Engineer: A tryptophan sits on a helix of our target, a DUF6880 family protein from Acidibrevibacterium fodinaquatile, facing a 74-residue minibinder.

The target sequence is: MHREDFEAEQKALGVAAAHKQAARGLAFFIAWRALDRADRLVRARLAALDGRLYEVLRPAAEALEEKFPEAASLLYRRLIESVLERGSSKQYQYAVRDLLSCARLAPHLPVPGSIESHADFVARLQKAHGRKYGFW

The starting binder is: DDDDEDDEILIEEFMRARRDGDFPGALRLFPALFRSLGLRVVAEFIVAFFQDDDEDDDDALEELFRRIIRRRRR

The two are predicted to dock like this:
């Protein structure tokens, strides 16, 4: 691969990263296996990643777990919060599985971390959603 | 020859997915497009795909893809 091919790819990846719909950029980076770019996107544009888009976010979280556990945790948290905020009880079983994934990733998060701790996240969920007994 | 026919089928499938707004379908084709057409062509496809938000651009986008393909076959 020549330097010109590399530069063309880098330009194209930059265009995908800047796309107005963040989830499209994320889905592309996962499909392209550009996991460094997916990590950067998740950390920079988390608020633009709609937690209802589980078909994009969960495969992305799964792909990022090994190398980028912070980004994977952030995606799982978006998924969990979306389900609980909407009261989507049919989806509670998936949110429970996502929370178990967060717990598995927690020991691998940097300390001090750049994101909320797992314990603090769980405490926040309990405060906001403690009466959703089908989840707990 | 078989590769050329497979390339044409793949490219048409990508264009159809794009026209239909099947974003996940179009995205899944990029690795195959890379294997078929090479990195430089696919990079142009990626740029065109992500920069196009306008319905008038659908016709322009398809013409751009056809132009890119014609260059490769020369």
């Amino acid at each position: 691969m020549h330097r010109e091919d590399f530069e063309a790819e880098q330009k194209a990846l930059g265009v995908a990263a800047a796309h107005k719909q963040a989830a499209r950029g994320l889905a592309f980076f996962i499909a392209w296996r550009a996991l460094d770019r997916a990590d950067r996107l998740v950390r920079a544009r988390l608020a633009a990643l709609d937690g209802r888009l589980y078909e994009v976010l969960r495969p992305a979280a799964e792909a990022l777990e090994e190398k980028f556990p912070e980004a994977a945790s952030l995606l799982y948290r978006r998924l969990i919060e979306s389900v609980l905020e909407r009261g989507s009880s049919k989806q509670y079983q998936y949110a429970v599985r996502d929370l178990l994934s967060c717990a598995r990733l927690a020991p691998h998060l940097p300390v001090p971390g750049s994101i909320e701790s797992h314990a603090d996240f769980v405490a926040r969920l309990q405060k906001a959603h403690g009466r959703k007994y089908g989840f707990w | 020859d078989d590769d050329d026919e497979d390339d044409e089928i793949l490219i048409e499938e990508f264009m159809r997915a794009r026209r239909d707004g099947d974003f996940p379908g179009a995205l899944r084709l990029f690795p195959a497009l890379f294997r078929s057409l090479g990195l430089r062509v696919v990079a142009e496809f990626i740029v065109a795909f992500f920069q196009d938000d306008d319905e008038d651009d659908d016709d322009a986008l398809e013409e751009l893809f056809r132009r890119i393909i014609r260059r490769r076959r020369r």

Analyst: That is the target's Trp32. The site runs from acidic Glu4, Asp5 and Glu9, across several alanines and Phe28, to Lys20 and Arg24, and the binder covers it with helices 2 and 3. Every structure and outcome here is computed, not measured.

Engineer: Taking each mutation against the incumbent, the best design so far, does the binder's Ile46 to Ser cost us predicted binding?

Analyst: Yes, a great deal. Ile46, on helix 3, lies against the target's Ala12 and Phe28, and with serine no reliable pose emerges. A small polar group probably cannot cover that greasy patch.

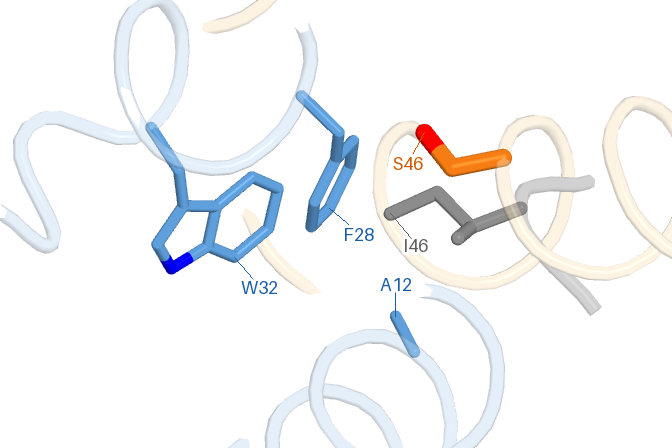
Ile46 to Ser near Ala12, Phe28 and Trp32, with the old side chain gray, the new one orange and target residues blue. Throughout, dashed lines are the polar contacts of just the one model drawn; the text counts only contacts that most of the models share.

Engineer: Does Phe34 to Arg weaken or strengthen the modelled association?

Analyst: It strengthens it, and becomes the incumbent. Both side chains reach from helix 2 to the target's Trp32, and arginine can plausibly lie along the ring while keeping its charge exposed. The binder's Ile46 also gains Trp32, and its Phe50 forms a backbone hydrogen bond with the target's His19.

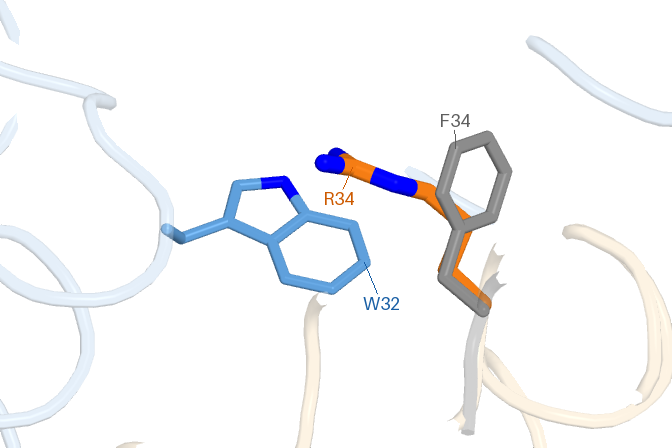
Phe34 to Arg beside the target's Trp32.

Engineer: Is Leu39 to Thr predicted to be deleterious?

Analyst: Yes, so we keep leucine. From helix 3 it spans the target's Met1, Asp5, Glu9 and Trp32, whereas threonine, presumably too short, reaches only Glu9. The hydrogen bond to His19 also goes.

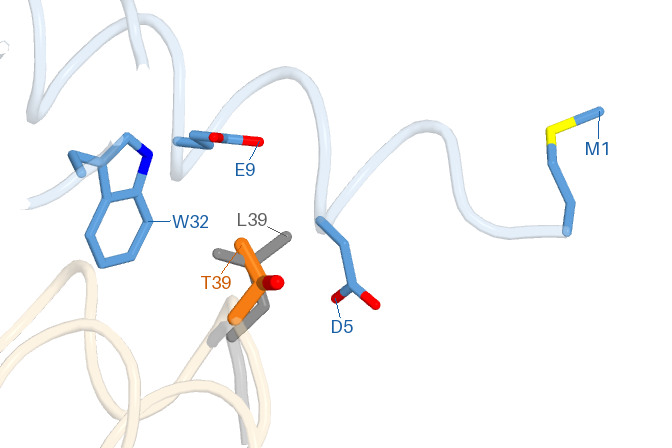
Leu39 to Thr with the target's Met1, Asp5, Glu9 and Trp32.

Engineer: Does Leu27 to Phe cost anything?

Analyst: No, predicted binding holds, and the incumbent stays. This helix 2 position rests on the target's Ala27 and Phe28. The ring adds Arg24, but the extra contact brings no evident benefit.

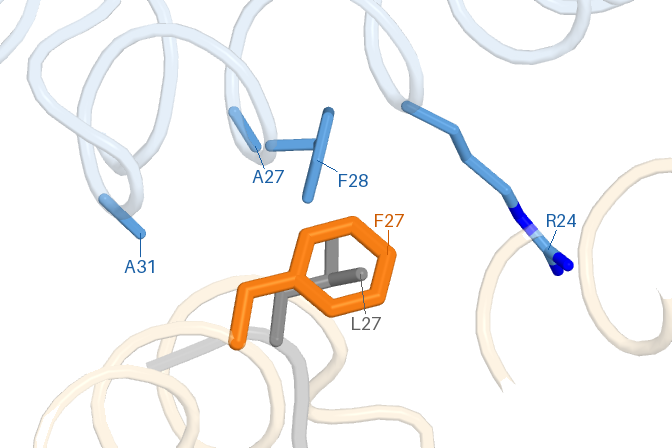
Leu27 to Phe among the target's Arg24, Ala27, Phe28 and Ala31.

Engineer: Does Leu27 to Gly weaken or strengthen the association?

Analyst: It strengthens it in the prediction, so Gly27 joins Arg34 in the incumbent. Glycine only grazes the target's Phe28, Ala31 and Trp32, but its neighbours engage: Pro24 with the target's Ala27, Ala26 with Phe28, and Pro31 with Trp32. The binder's Arg34, Leu39 and Val42 leave Trp32. I infer that either bulky side chain keeps helix 2 from settling this way.

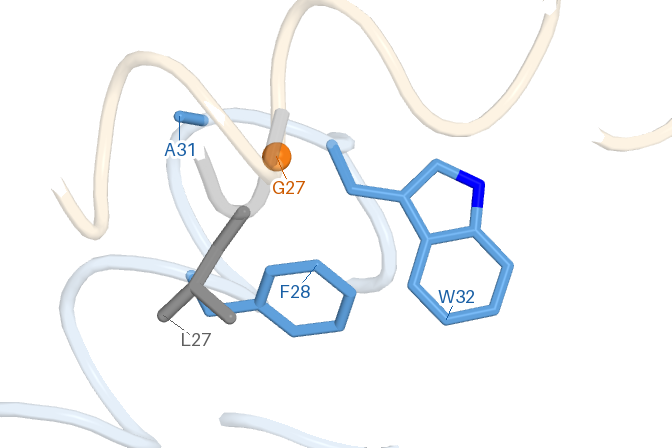
Leu27 to Gly near the target's Phe28, Ala31 and Trp32, with the old binder overlaid on the new pose.

Engineer: Is Phe30 to Leu deleterious?

Analyst: Yes, severely, by prediction. Phe30, on helix 2, meets both Phe28 and Trp32 of the target, and leucine yields no trustworthy pose. That aromatic pair seems to need a broad, flat partner.

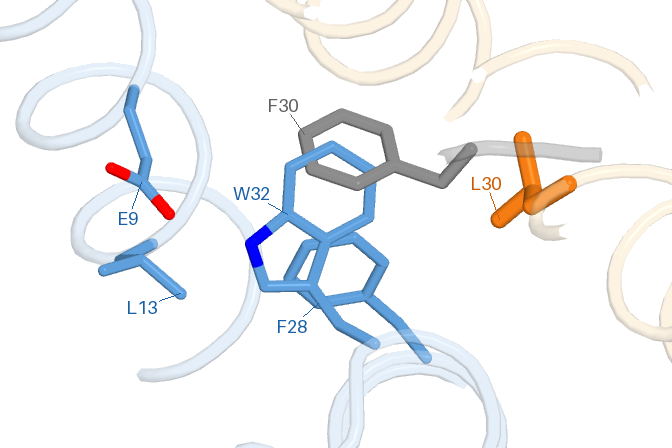
Phe30 to Leu with the target's Glu9, Leu13, Phe28 and Trp32.

Engineer: Do we give up any binding with Pro31 to Ala?

Analyst: Yes, the predicted loss is large. Alanine still touches the target's Trp32, but the binder's Ala26 loses Phe28, and Arg34 trades the incumbent's salt bridge with Glu9 for Trp32. Proline may shape helix 2 to hold those neighbours in place.

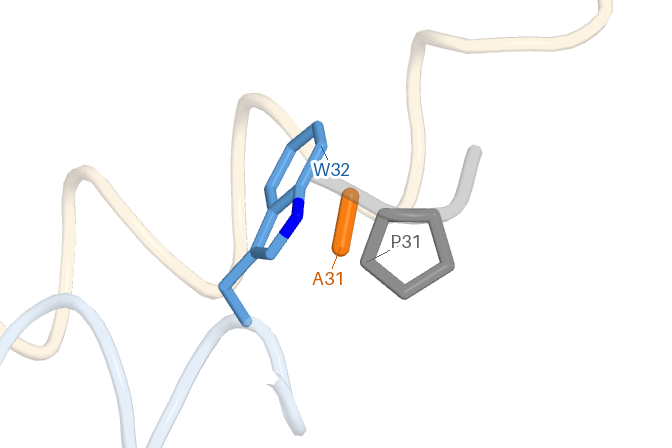
Pro31 to Ala against the target's Trp32.

Engineer: Which way does Ala26 to Leu move the association?

Analyst: The modelled association is much weaker. Alanine tucks against the target's Phe28, while leucine finds no lasting contact, and the binder's Pro24 and Pro31 lose their partners. There is probably too little room on this part of helix 2.

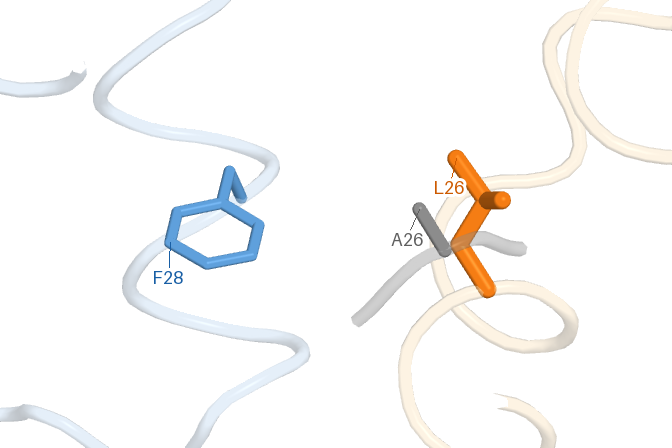
Ala26 to Leu near the target's Phe28.

Engineer: Is Arg40 to Lys deleterious?

Analyst: No, it is predicted to be neutral, and we keep arginine. On helix 3 it forms salt bridges with the target's Glu4 and Asp5, whereas lysine just brushes Asp5. A new salt bridge from the binder's Asp53 to Arg24 may compensate, or these exposed pairs may contribute little.

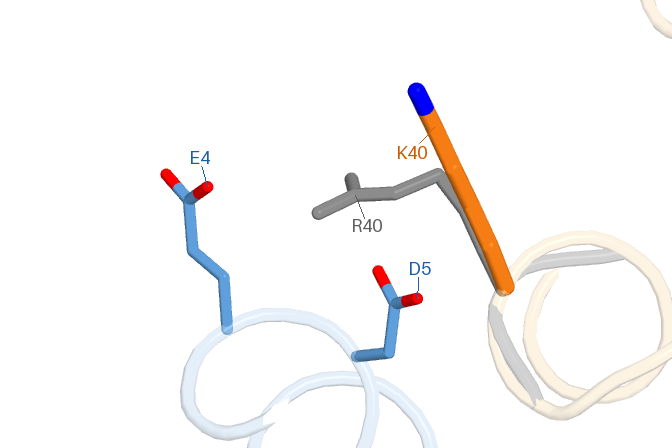
Arg40 to Lys by the target's Glu4 and Asp5.

Engineer: With Gly27 in place, does Leu39 to Thr cost anything?

Analyst: This time predicted binding holds, though the mutation is not adopted. Both residues contact the target's Asp5 and Glu9. Leucine no longer reaches Trp32 in this incumbent, which may be why shortening it is now tolerated.

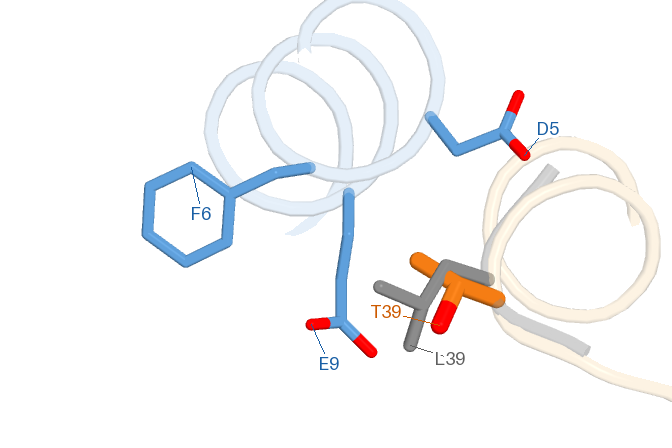
Leu39 to Thr with the target's Asp5, Phe6 and Glu9.

Engineer: Does Val42 to Ala weaken or strengthen the association?

Analyst: Neither, as modelled, so valine stays. It only skims the target's Glu9 from helix 3. Alanine makes no stable contact and the binder's Leu39 loses Glu9, suggesting that this edge bears little load.

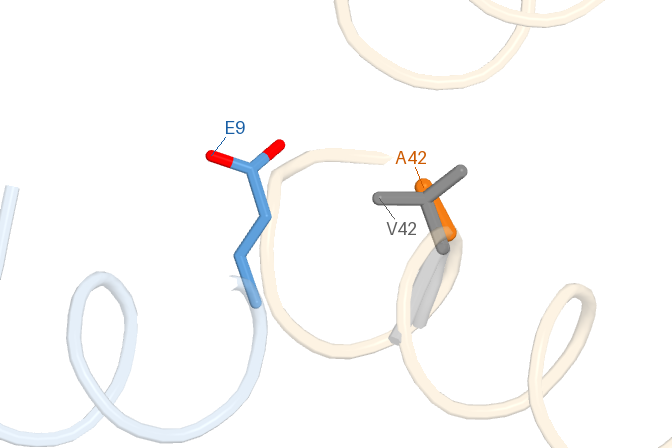
Val42 to Ala near the target's Glu9.

Engineer: Is Phe23 to Leu harmful?

Analyst: Yes, it is predicted to be very harmful. Either residue contacts the target's Arg24 from helix 2, but with leucine the binder shifts, parting its Pro24 from Ala27 and its Ala26 from Phe28. A ring against the arginine's flat, charged end may fix the helix's position.

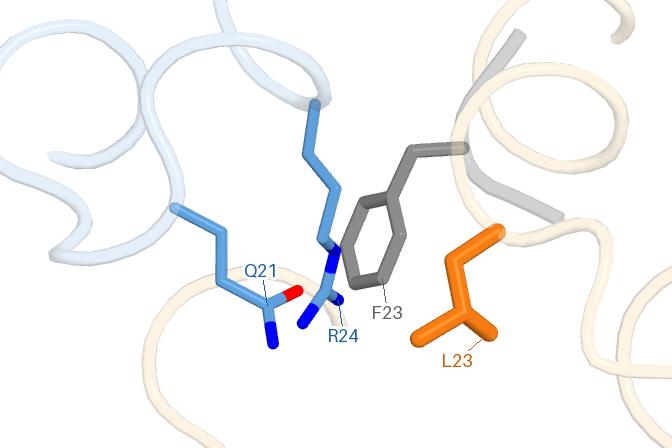
Phe23 to Leu by the target's Gln21 and Arg24, with the old binder overlaid on the new pose.

Engineer: Does Pro24 to Val cost us binding?

Analyst: No, the prediction is about level, and the incumbent stands. Valine keeps the target's Ala27 and adds Val56 as the pose moves. The Glu9 salt bridge and Ala26's contact disappear, perhaps offset by the binder's Arg28 meeting Ala31 and hydrogen bonding to the backbone of Glu55.

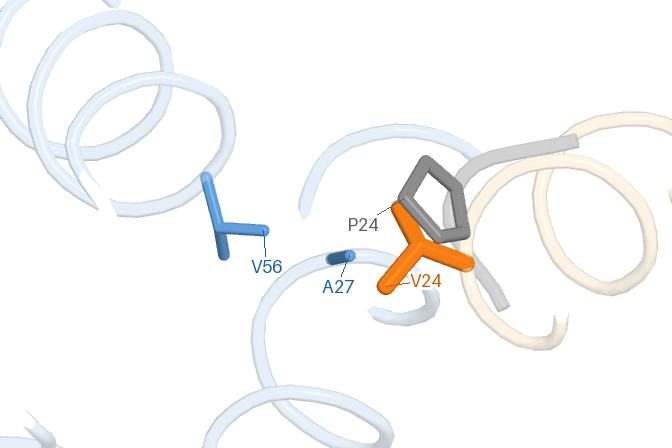
Pro24 to Val near the target's Ala27 and Val56, with the old binder overlaid on the new pose.

Engineer: Is the association weaker or stronger with Phe23 to Met?

Analyst: Far weaker, by prediction. Methionine also touches the target's Arg24, yet the binder's Pro24 and Ala26 again lose their contacts. Together with leucine, this suggests that being hydrophobic is not enough here.

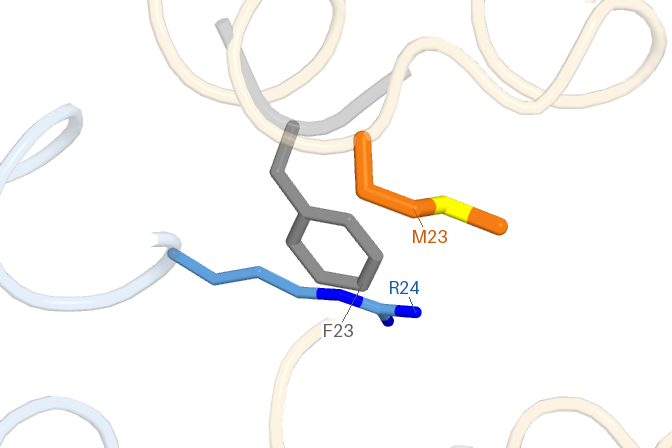
Phe23 to Met beside the target's Arg24.

Engineer: Is Ala43 to Gln deleterious?

Analyst: Yes, strongly so in the prediction. Alanine faces the target's Ala8 from helix 3. Glutamine adds Ala12, while the binder's Arg34 stops packing against Glu9. A long polar side chain probably crowds this close, nonpolar fit.

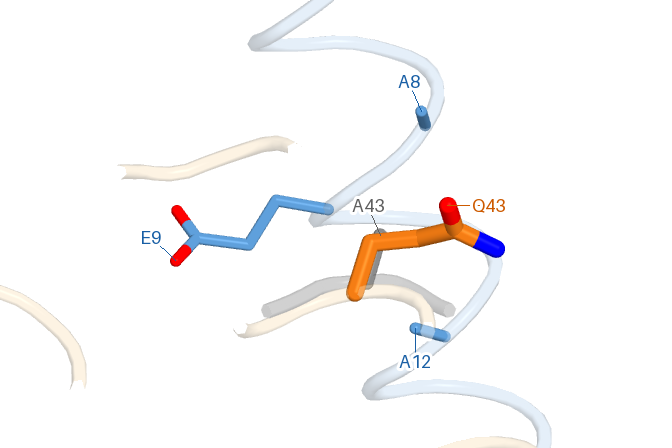
Ala43 to Gln with the target's Ala8, Glu9 and Ala12.

Engineer: Is there a price for Ala26 to Lys?

Analyst: Yes, a steep predicted one. Lysine gives up alanine's contact with the target's Phe28 and holds nothing else. The binder shifts and the Glu9 salt bridge breaks. As with leucine, size is the likely problem.

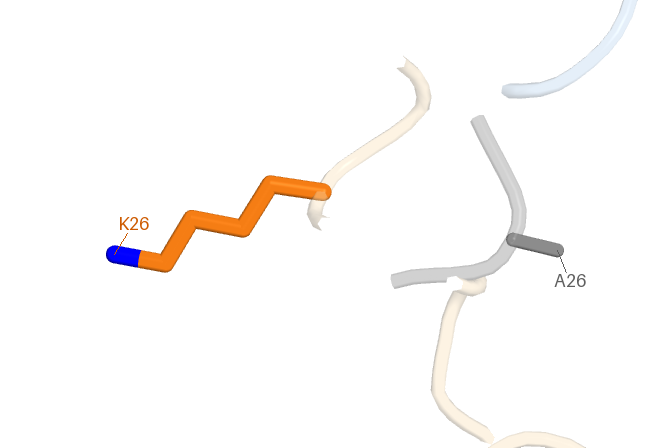
Ala26 to Lys, with the old binder overlaid on the new pose and no target residue close enough to draw.

Engineer: Does Phe50 to Gly weaken or strengthen the association?

Analyst: It greatly weakens the predicted association. Phe50, on helix 3, nests among the target's Ala16, His19, Arg24, Gly25 and Phe28, and glycine leaves no credible pose. It presumably empties that pocket and may loosen the helix.

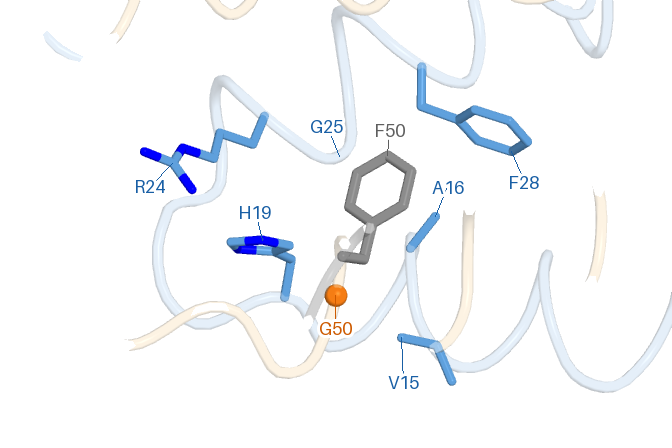
Phe50 to Gly among the target's Val15, Ala16, His19, Arg24, Gly25 and Phe28.

Engineer: Which design comes out best?

Analyst: The one carrying Phe34 to Arg and Leu27 to Gly. It is predicted to bind far better than the start, with a confidently modelled interface.

Its sequence is: DDDDEDDEILIEEFMRARRDGDFPGAGRLFPALRRSLGLRVVAEFIVAFFQDDDEDDDDALEELFRRIIRRRRR

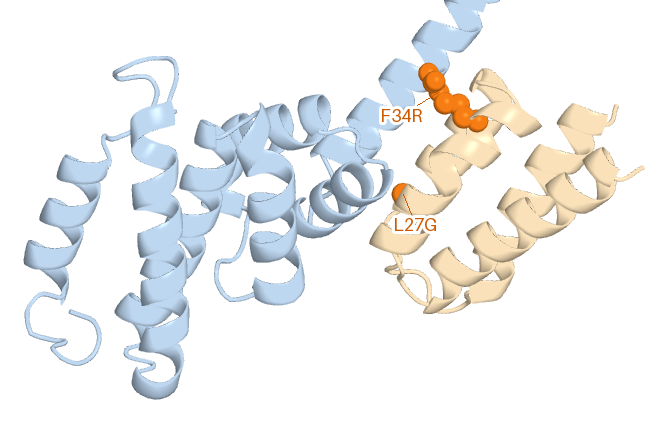
The final complex, with the target pale blue, the binder pale orange and the mutated side chains as orange spheres.

Engineer: What does this target want from a binder?

Analyst: The predictions favor a hydrophobic core around the target's Phe28 and Trp32, built from the binder's Phe30, Ile46 and Phe50, with Phe23 against Arg24. They favor small residues where the helices come close, namely Ala26, Gly27 and Ala43, along with Pro31 against Trp32 and Arg34 within reach of Glu9. Binder positions 24, 40 and 42 tolerate the substitutions tried, as does 39 once Gly27 is present. They argue against replacing those phenylalanines with nonaromatic residues, making position 46 small and polar, removing Pro31, or adding bulk at 26 or 43.